# A nanobody against a DUF4160 protein, side chain by side chain

The starting design is a 119-residue nanobody that sits against a helical face of its target, a DUF4160 domain-containing protein from Leptolyngbyaceae, and reaches across to the target's N-terminal strand. Every structure and effect here is a model's prediction, untested by experiment.

Target sequence: MVPTLLQTGDIRILVYPGDHPPIHVHVVTKDRSLEVKINISGSEPIEMRPAKDERMKTTAKHTRQALKLCSDNLEMLRVGAEKYYAAQ

Starting nanobody: QVQLVESGGGLVQAGGSLRLSCAASGYTVSDLITGWYRQAPGKERELVAGILDGDSRTYYADSVKGRFTISRDNAKNTVYLQMNSLKPEDTAVYYCAAIVVGPDSGQYWGQGTQVTVSS

The predicted pose of the binder on its target:
Amino acid sequence: MVPTLLQTGDIRILVYPGDHPPIHVHVVTKDRSLEVKINISGSEPIEMRPAKDERMKTTAKHTRQALKLCSDNLEMLRVGAEKYYAAQ
Amino acid sequence: QVQLVESGGGLVQAGGSLRLSCAASGYTVSDLITGWYRQAPGKERELVAGILDGDSRTYYADSVKGRFTISRDNAKNTVYLQMNSLKPEDTAVYYCAAIVVGPDSGQYWGQGTQVTVSS
Repeated sequence: MVPTLLQTGDIRILVYPGDHPPIHVHVVTKDRSLEVKINISGSEPIEMRPAKDERMKTTAKHTRQALKLCSDNLEMLRVGAEKYYAAQ
Repeated sequence: QVQLVESGGGLVQAGGSLRLSCAASGYTVSDLITGWYRQAPGKERELVAGILDGDSRTYYADSVKGRFTISRDNAKNTVYLQMNSLKPEDTAVYYCAAIVVGPDSGQYWGQGTQVTVSS
């Protein structure tokens, strides 16, 4: 089961079991048609490229929205992700 | 299900102080990641302070550093926001929000409390 750290409108911010550093979240649309990984380990959120075996896609609009949501909620999201990984 | 109830808002003159309370039920507050957000008319909601776990790690937005203090009282299952040296720019609806990580994982919000700072 994948915890949702934030949900607003058509967007969910998730953490996945087995994800590795740097600390990041997955920002997905409700229909899961768009997904982007955002590094939240630093002072500003940064888009991450998918791993070679990941099949996710995003748009410039979705990525911009994801970065803004992560920036507005950064410290809450980071601690949420940290708590999740500590419990794994 | 986590429920959050804010209180302590009101009208205060610039330079004054208020203490907001966020009473939690349905979950132990020391296990919550709790933040105070505010939303002024015509503006987007912003995170102003957070108390981030049992290690008492805190966060403050630059606009409130040195003036606002977030704290937690585990015996009362309540998070507080002490707001000092209030400015008219602090006028907003203040919301308590929490993230739960676990079986009921998710984000939870209170209904908000109005803070109005007159000059």

Numbering runs sequentially along each chain rather than following an antibody scheme. The binder's I33, L47, L52 and I99 gather around the target's M76 and V79, and its CDR3 runs beside the target's P3, L5 and L6. Salt bridges join binder E44 to target K68 and binder R57 to target E82. Each variant is built on, and compared with, the best design so far, called the template.

## CDR3 and the helical face

Q: What is the predicted verdict on G106->I: a help, a hindrance or neither?

A: A hindrance. The binder's G106 only grazes the target's T4, and with isoleucine there the model cannot place the nanobody reliably. Glycine is small and allows unusual backbone angles, so a branched side chain may crowd or distort this part of CDR3.

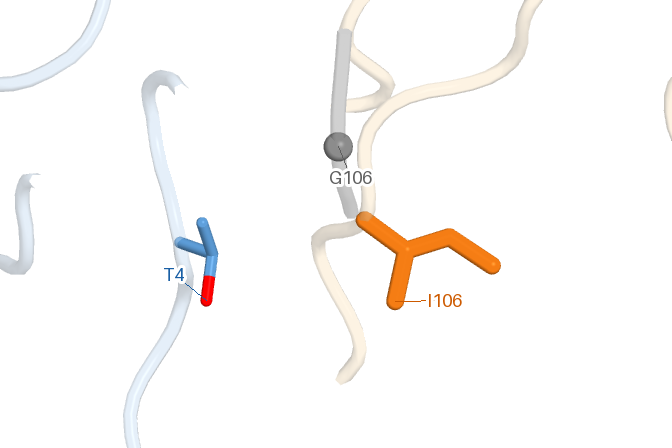
G106->I beside target T4, with the old side chain in gray, the new one in orange and target residues in blue. The close-ups each come from a single predicted structure, whose polar contacts are dashed; the text goes by what most predictions agree on, which may be fewer bonds.

Q: For predicted binding, is V101->F an upgrade or a downgrade?

A: A downgrade. The binder's V101 rests against the target's G80, K83 and Y84, while the phenylalanine variant has no dependable pose. A rigid ring may fit poorly so close to the helix.

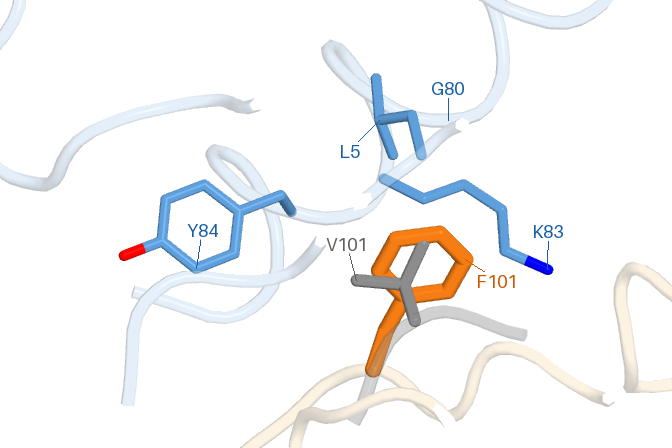
V101->F with target L5, G80, K83 and Y84.

Q: Is V101->R + S105->P expected to weaken or strengthen binding?

A: Weaken it. In the template, V101 meets the target helix and S105 leans on target P3; the variant's placement is uncertain. Arginine would bring positive charge near target K83, and proline restricts the backbone, so either could be responsible.

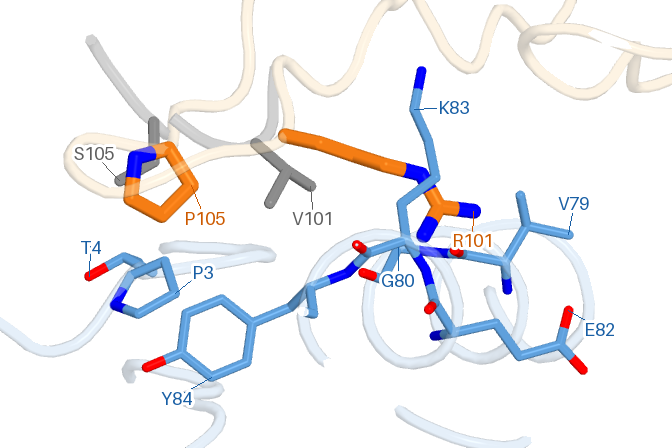
V101->R + S105->P laid onto the earlier design's pose, with target residues including P3, T4, K83 and Y84.

Q: Is Y59->F + V101->L predicted to bind more tightly than the template?

A: Yes, more tightly. Without its hydroxyl, the binder's ring at 59 still lies against target E75 and now reaches M76 too. L101 gives up valine's contact with target G80 but keeps K83 and Y84, whose carbon chain and ring are natural partners for leucine. The pair leaves the credit unassigned, and both mutations enter the template.

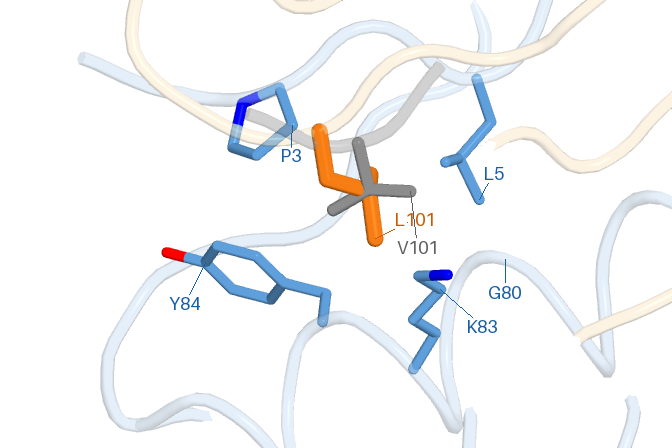
V101->L with target P3, L5, G80, K83 and Y84.

Q: True or false: P103->Y + G106->T is predicted to outbind the template.

A: False, it falls far short. The binder's P103 and G106 only brush the target's M1 and T4, and the variant finds no convincing pose. Proline and glycine both influence loop shape, which may matter more here than their light contacts.

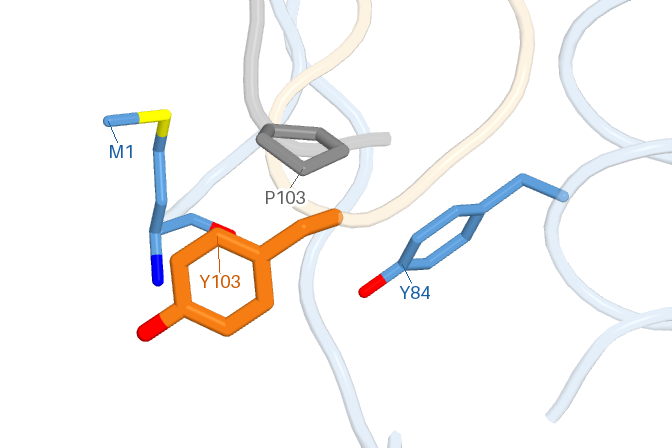
P103->Y laid onto the earlier design's pose, with target M1 and Y84.

## Around the target's M76 and K83

Q: Does the model rate T34->I a help, a hindrance or neither?

A: A help. Threonine and isoleucine alike hardly reach target M76, and the binder's F59 even loses its contact with that residue, so the contacts do not explain the gain. The more hydrophobic side chain might settle the nanobody's own structure. I34 joins the template.

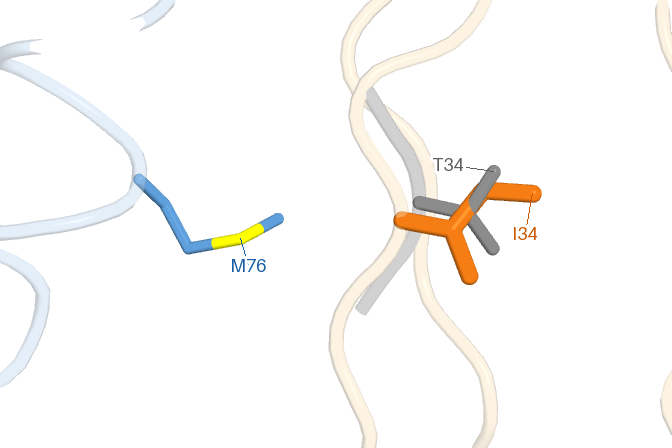
T34->I near target M76.

Q: Is F59->Y + L101->A a predicted upgrade or downgrade?

A: A large downgrade. The template has F59 against target E75 and L101 against target K83 and Y84, but the variant cannot be positioned with confidence. Tyrosine at 59 was compatible with the starting pose, which casts suspicion on the short alanine without isolating it.

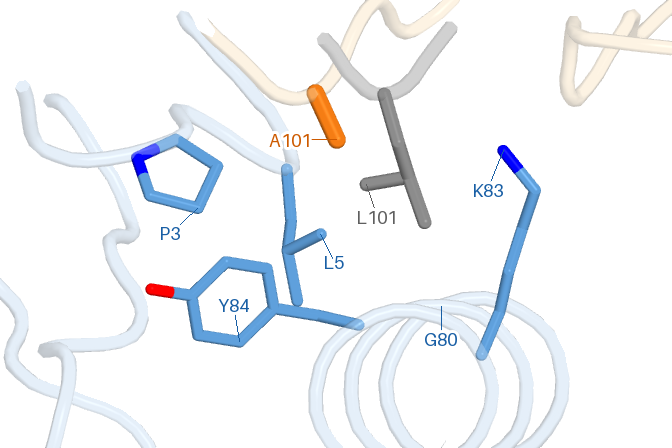
L101->A with target P3, L5, G80, K83 and Y84.

Q: Does I34->V + G106->L weaken or strengthen modelled binding?

A: It weakens it greatly, leaving no reliable pose. The binder's I34 only skims target M76, but G106 now makes a backbone-to-backbone hydrogen bond with target T4. Leucine could disturb that close approach, though the valine may contribute too.

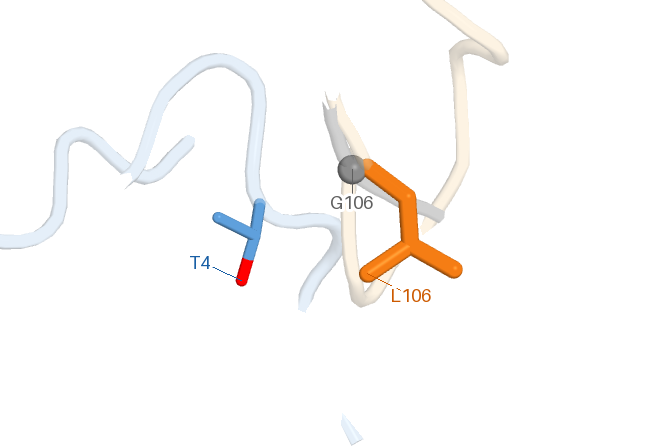
G106->L laid onto the earlier design's pose, beside target T4.

Q: Is D53->N + R57->K expected to bind more tightly than the template?

A: No, far less tightly. In the template, binder D53 lies against target K83 and forms a salt bridge with it, while binder R57 bridges to target E82. Asparagine removes a charge, and lysine keeps one but changes its reach and geometry. Either change might underlie the variant's uncertain placement.

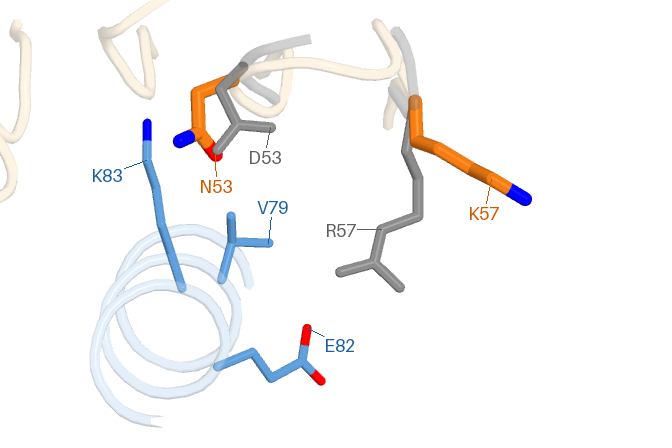
D53->N + R57->K laid onto the earlier design's pose, with target V79, E82 and K83.

## The CDR loops, from strand to helix

Q: True or false: D104->P would outperform the template in predicted binding.

A: False, the two roughly tie. Neither aspartate nor proline makes lasting contact with the target, and this spot in CDR3 apparently tolerates a stiffer backbone. The template keeps D104.

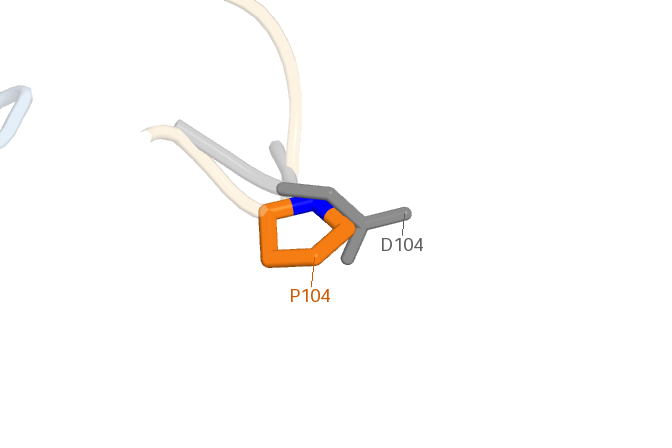
D104->P, with no target residue close enough to be drawn.

Q: What is the computed verdict on I33->V + Q107->F: help, hindrance or neither?

A: A big help. The binder's V33 keeps target M76 and V79 while letting go of K83. Where Q107 rested on target L6, F107 touches both L6 and M76, and its backbone hydrogen-bonds to target Q7. A hydrophobic ring spanning strand and helix is an appealing explanation, but the two mutations arrive together, and both are carried forward.

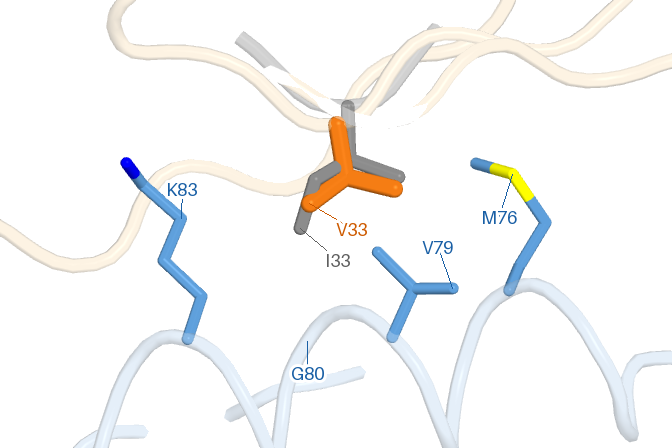
I33->V with target M76, V79, G80 and K83.

Q: Is V33->I + L101->A an upgrade or a downgrade in the model?

A: A steep downgrade. The template's V33 sits on target M76 and V79, and its L101 on target K83 and Y84; the variant has no trustworthy pose. Earlier templates accommodated I33, so the likelier cause is alanine leaving the target's side chains uncovered.

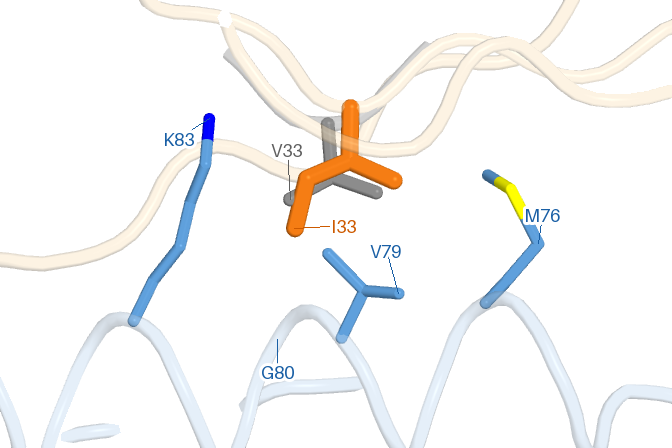
V33->I with target M76, V79, G80 and K83.

Q: Is R57->Y + F107->R predicted to weaken or strengthen binding?

A: Weaken it sharply, with no clear pose remaining. By now the binder's R57 is only just in touch with target E82, whereas F107 engages target L6, Q7 and M76. Putting a charge on that largely hydrophobic patch looks costly, although the tyrosine's share is unknown.

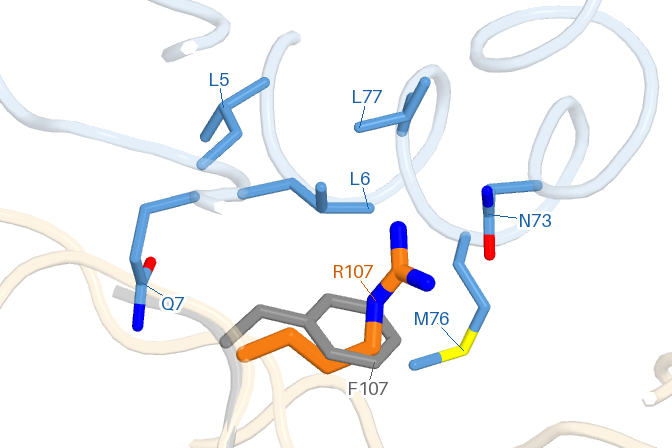
F107->R laid onto the earlier design's pose, with target residues including L6, Q7 and M76.

Q: Is L101->V modelled to bind more tightly than the template?

A: No, much less tightly. Valine touches target G80 and Y84 but no longer K83. Elsewhere, binder I99 loses target L5, and binder F107 loses its hydrogen bond to target Q7. This lone reversion shows that leucine matters in this template, perhaps because its extra reach holds CDR3 in register with the strand.

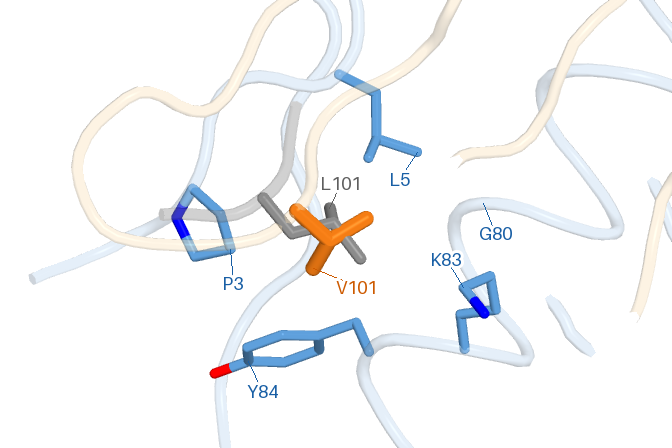
L101->V with target P3, L5, G80, K83 and Y84.

Q: True or false: F59->S + S105->G is expected to outbind the template.

A: False, it underperforms by a wide margin. The binder's F59, back in contact with target M76 in this template, becomes a serine that reaches only E75. Glycine at 105 loses serine's contacts with target P3 and T4, including a hydrogen bond to the T4 backbone.

The binder's G106 and F107 also lose their hydrogen bonds to the target, and F107 leaves M76. Binder V33 gains target K83 and binder L52 gains target E75 and M76, but these helix contacts evidently do not compensate.

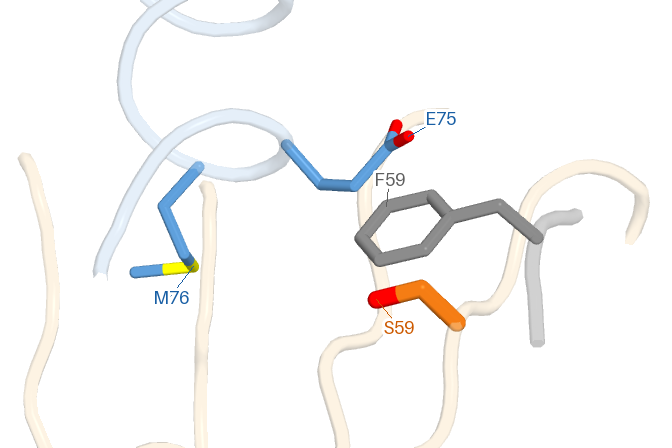
F59->S with target E75 and M76.

## The hydrophobic center and its rim

Q: Is I99->L a predicted help, a hindrance or neither?

A: A hindrance. Both side chains contact target L5 and M76, but with leucine the binder's F107 picks up target L5 and loses its backbone hydrogen bond to Q7. Moving a branch point may be enough to nudge the neighboring backbone out of line.

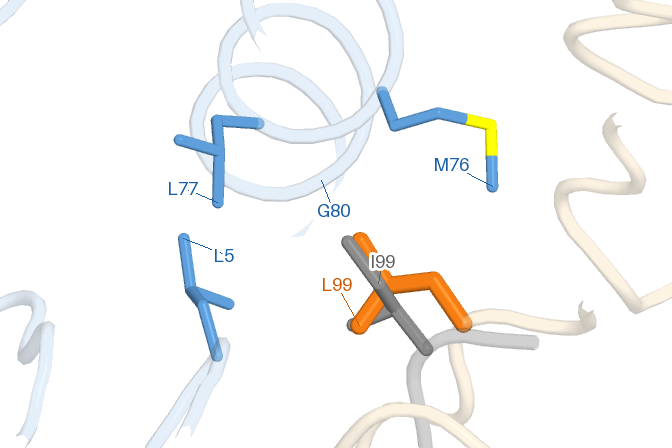
I99->L with target L5, M76, L77 and G80.

Q: For computed binding, is L101->Y + F107->L an upgrade or a downgrade?

A: A major downgrade, and the pose becomes uncertain. The binder trades leucine for a ring at target K83 and Y84, and a ring for leucine at target L6 and M76. Neither mutation is isolated, but the result fits the earlier setback with phenylalanine at 101.

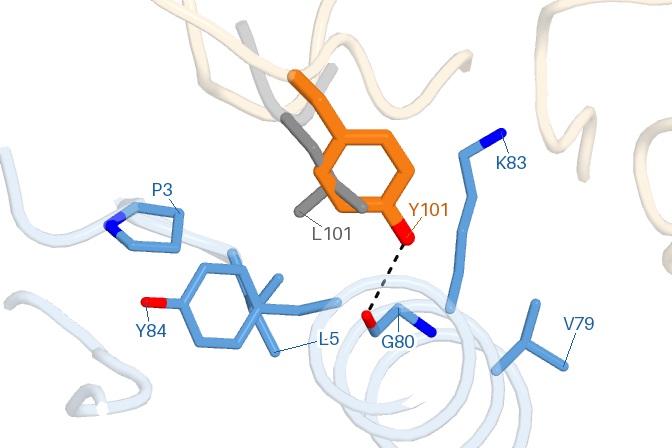
L101->Y with target P3, L5, V79, G80, K83 and Y84.

Q: Does D31->G + F59->K weaken or strengthen predicted binding?

A: It weakens it considerably. The template's D31 makes only glancing contact with target K83, while F59 covers target E75 and M76. Lysine might seem a good partner for E75, yet no reliable pose emerges. Losing the ring could be the cause, as could loosening CDR1 with glycine.

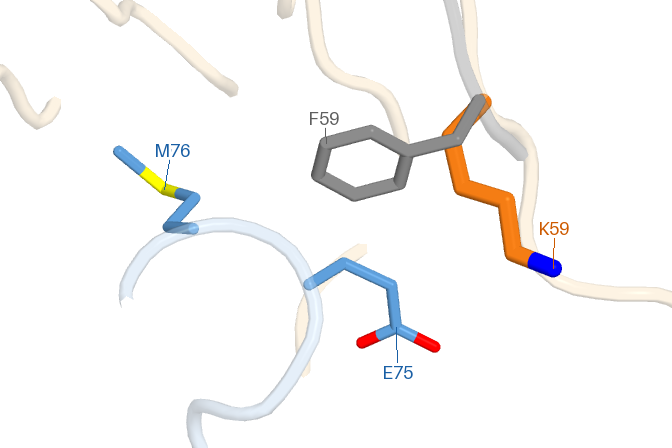
F59->K with target E75 and M76.

Q: Is G35->R + F107->W predicted to bind more tightly than the template?

A: No, far less tightly, and the model cannot settle on a placement. The binder's G35 sits just within reach of target M76, and F107 lies against both L6 and M76. Both replacements add bulk near that methionine, and arginine adds charge, so crowding is plausible from either side.

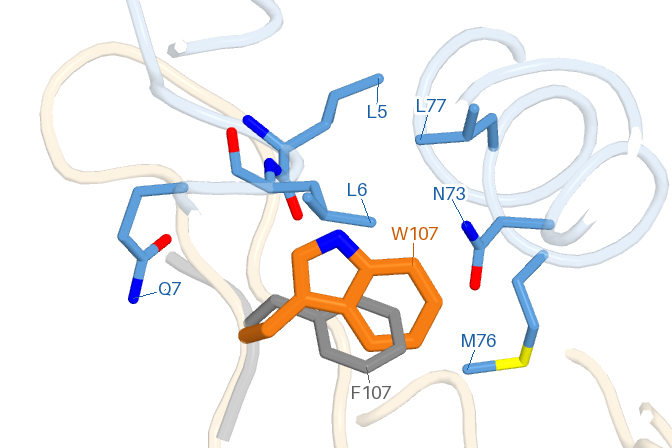
F107->W laid onto the earlier design's pose, with target residues including L6, Q7 and M76.

## What this target wants

The best design carries I33->V + T34->I + Y59->F + V101->L + Q107->F. It is predicted to bind far better than the starting nanobody, with a confidently modelled interface.

Final nanobody: QVQLVESGGGLVQAGGSLRLSCAASGYTVSDLVIGWYRQAPGKERELVAGILDGDSRTFYADSVKGRFTISRDNAKNTVYLQMNSLKPEDTAVYYCAAIVLGPDSGFYWGQGTQVTVSS

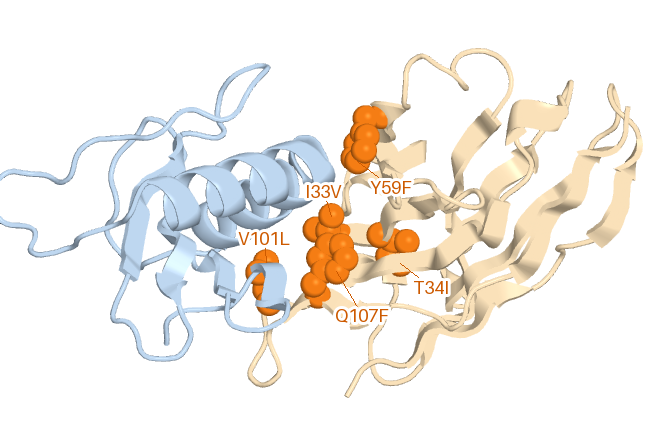
The final complex, with the target in pale blue, the binder in pale orange and side chains that differ from the start as orange spheres.

The predictions favor a well-fitted hydrophobic surface around the target's M76, supplied by the binder's V33, Y37, L47, F59, I99 and F107, with V33 and L52 covering target V79. Shape counts: isoleucine is preferred to leucine at binder position 99, and leucine to valine at 101, against target K83 and Y84. Isoleucine also beats threonine at 34, despite little direct contact.

They also favor a CDR3 that hydrogen-bonds along the target's N-terminal segment, with S105 and G106 at target T4 and the F107 backbone at target Q7. Around the rim, the best design keeps binder D53 paired with target K83, E44 with K68 and Y37 with N73, though none is tested alone.

The clearest things to avoid, by these predictions, are a bulky side chain at binder position 106 and a ring or a shorter side chain at 101. Replacing either phenylalanine, at 59 or 107, also looks risky, although that evidence comes entirely from paired mutations.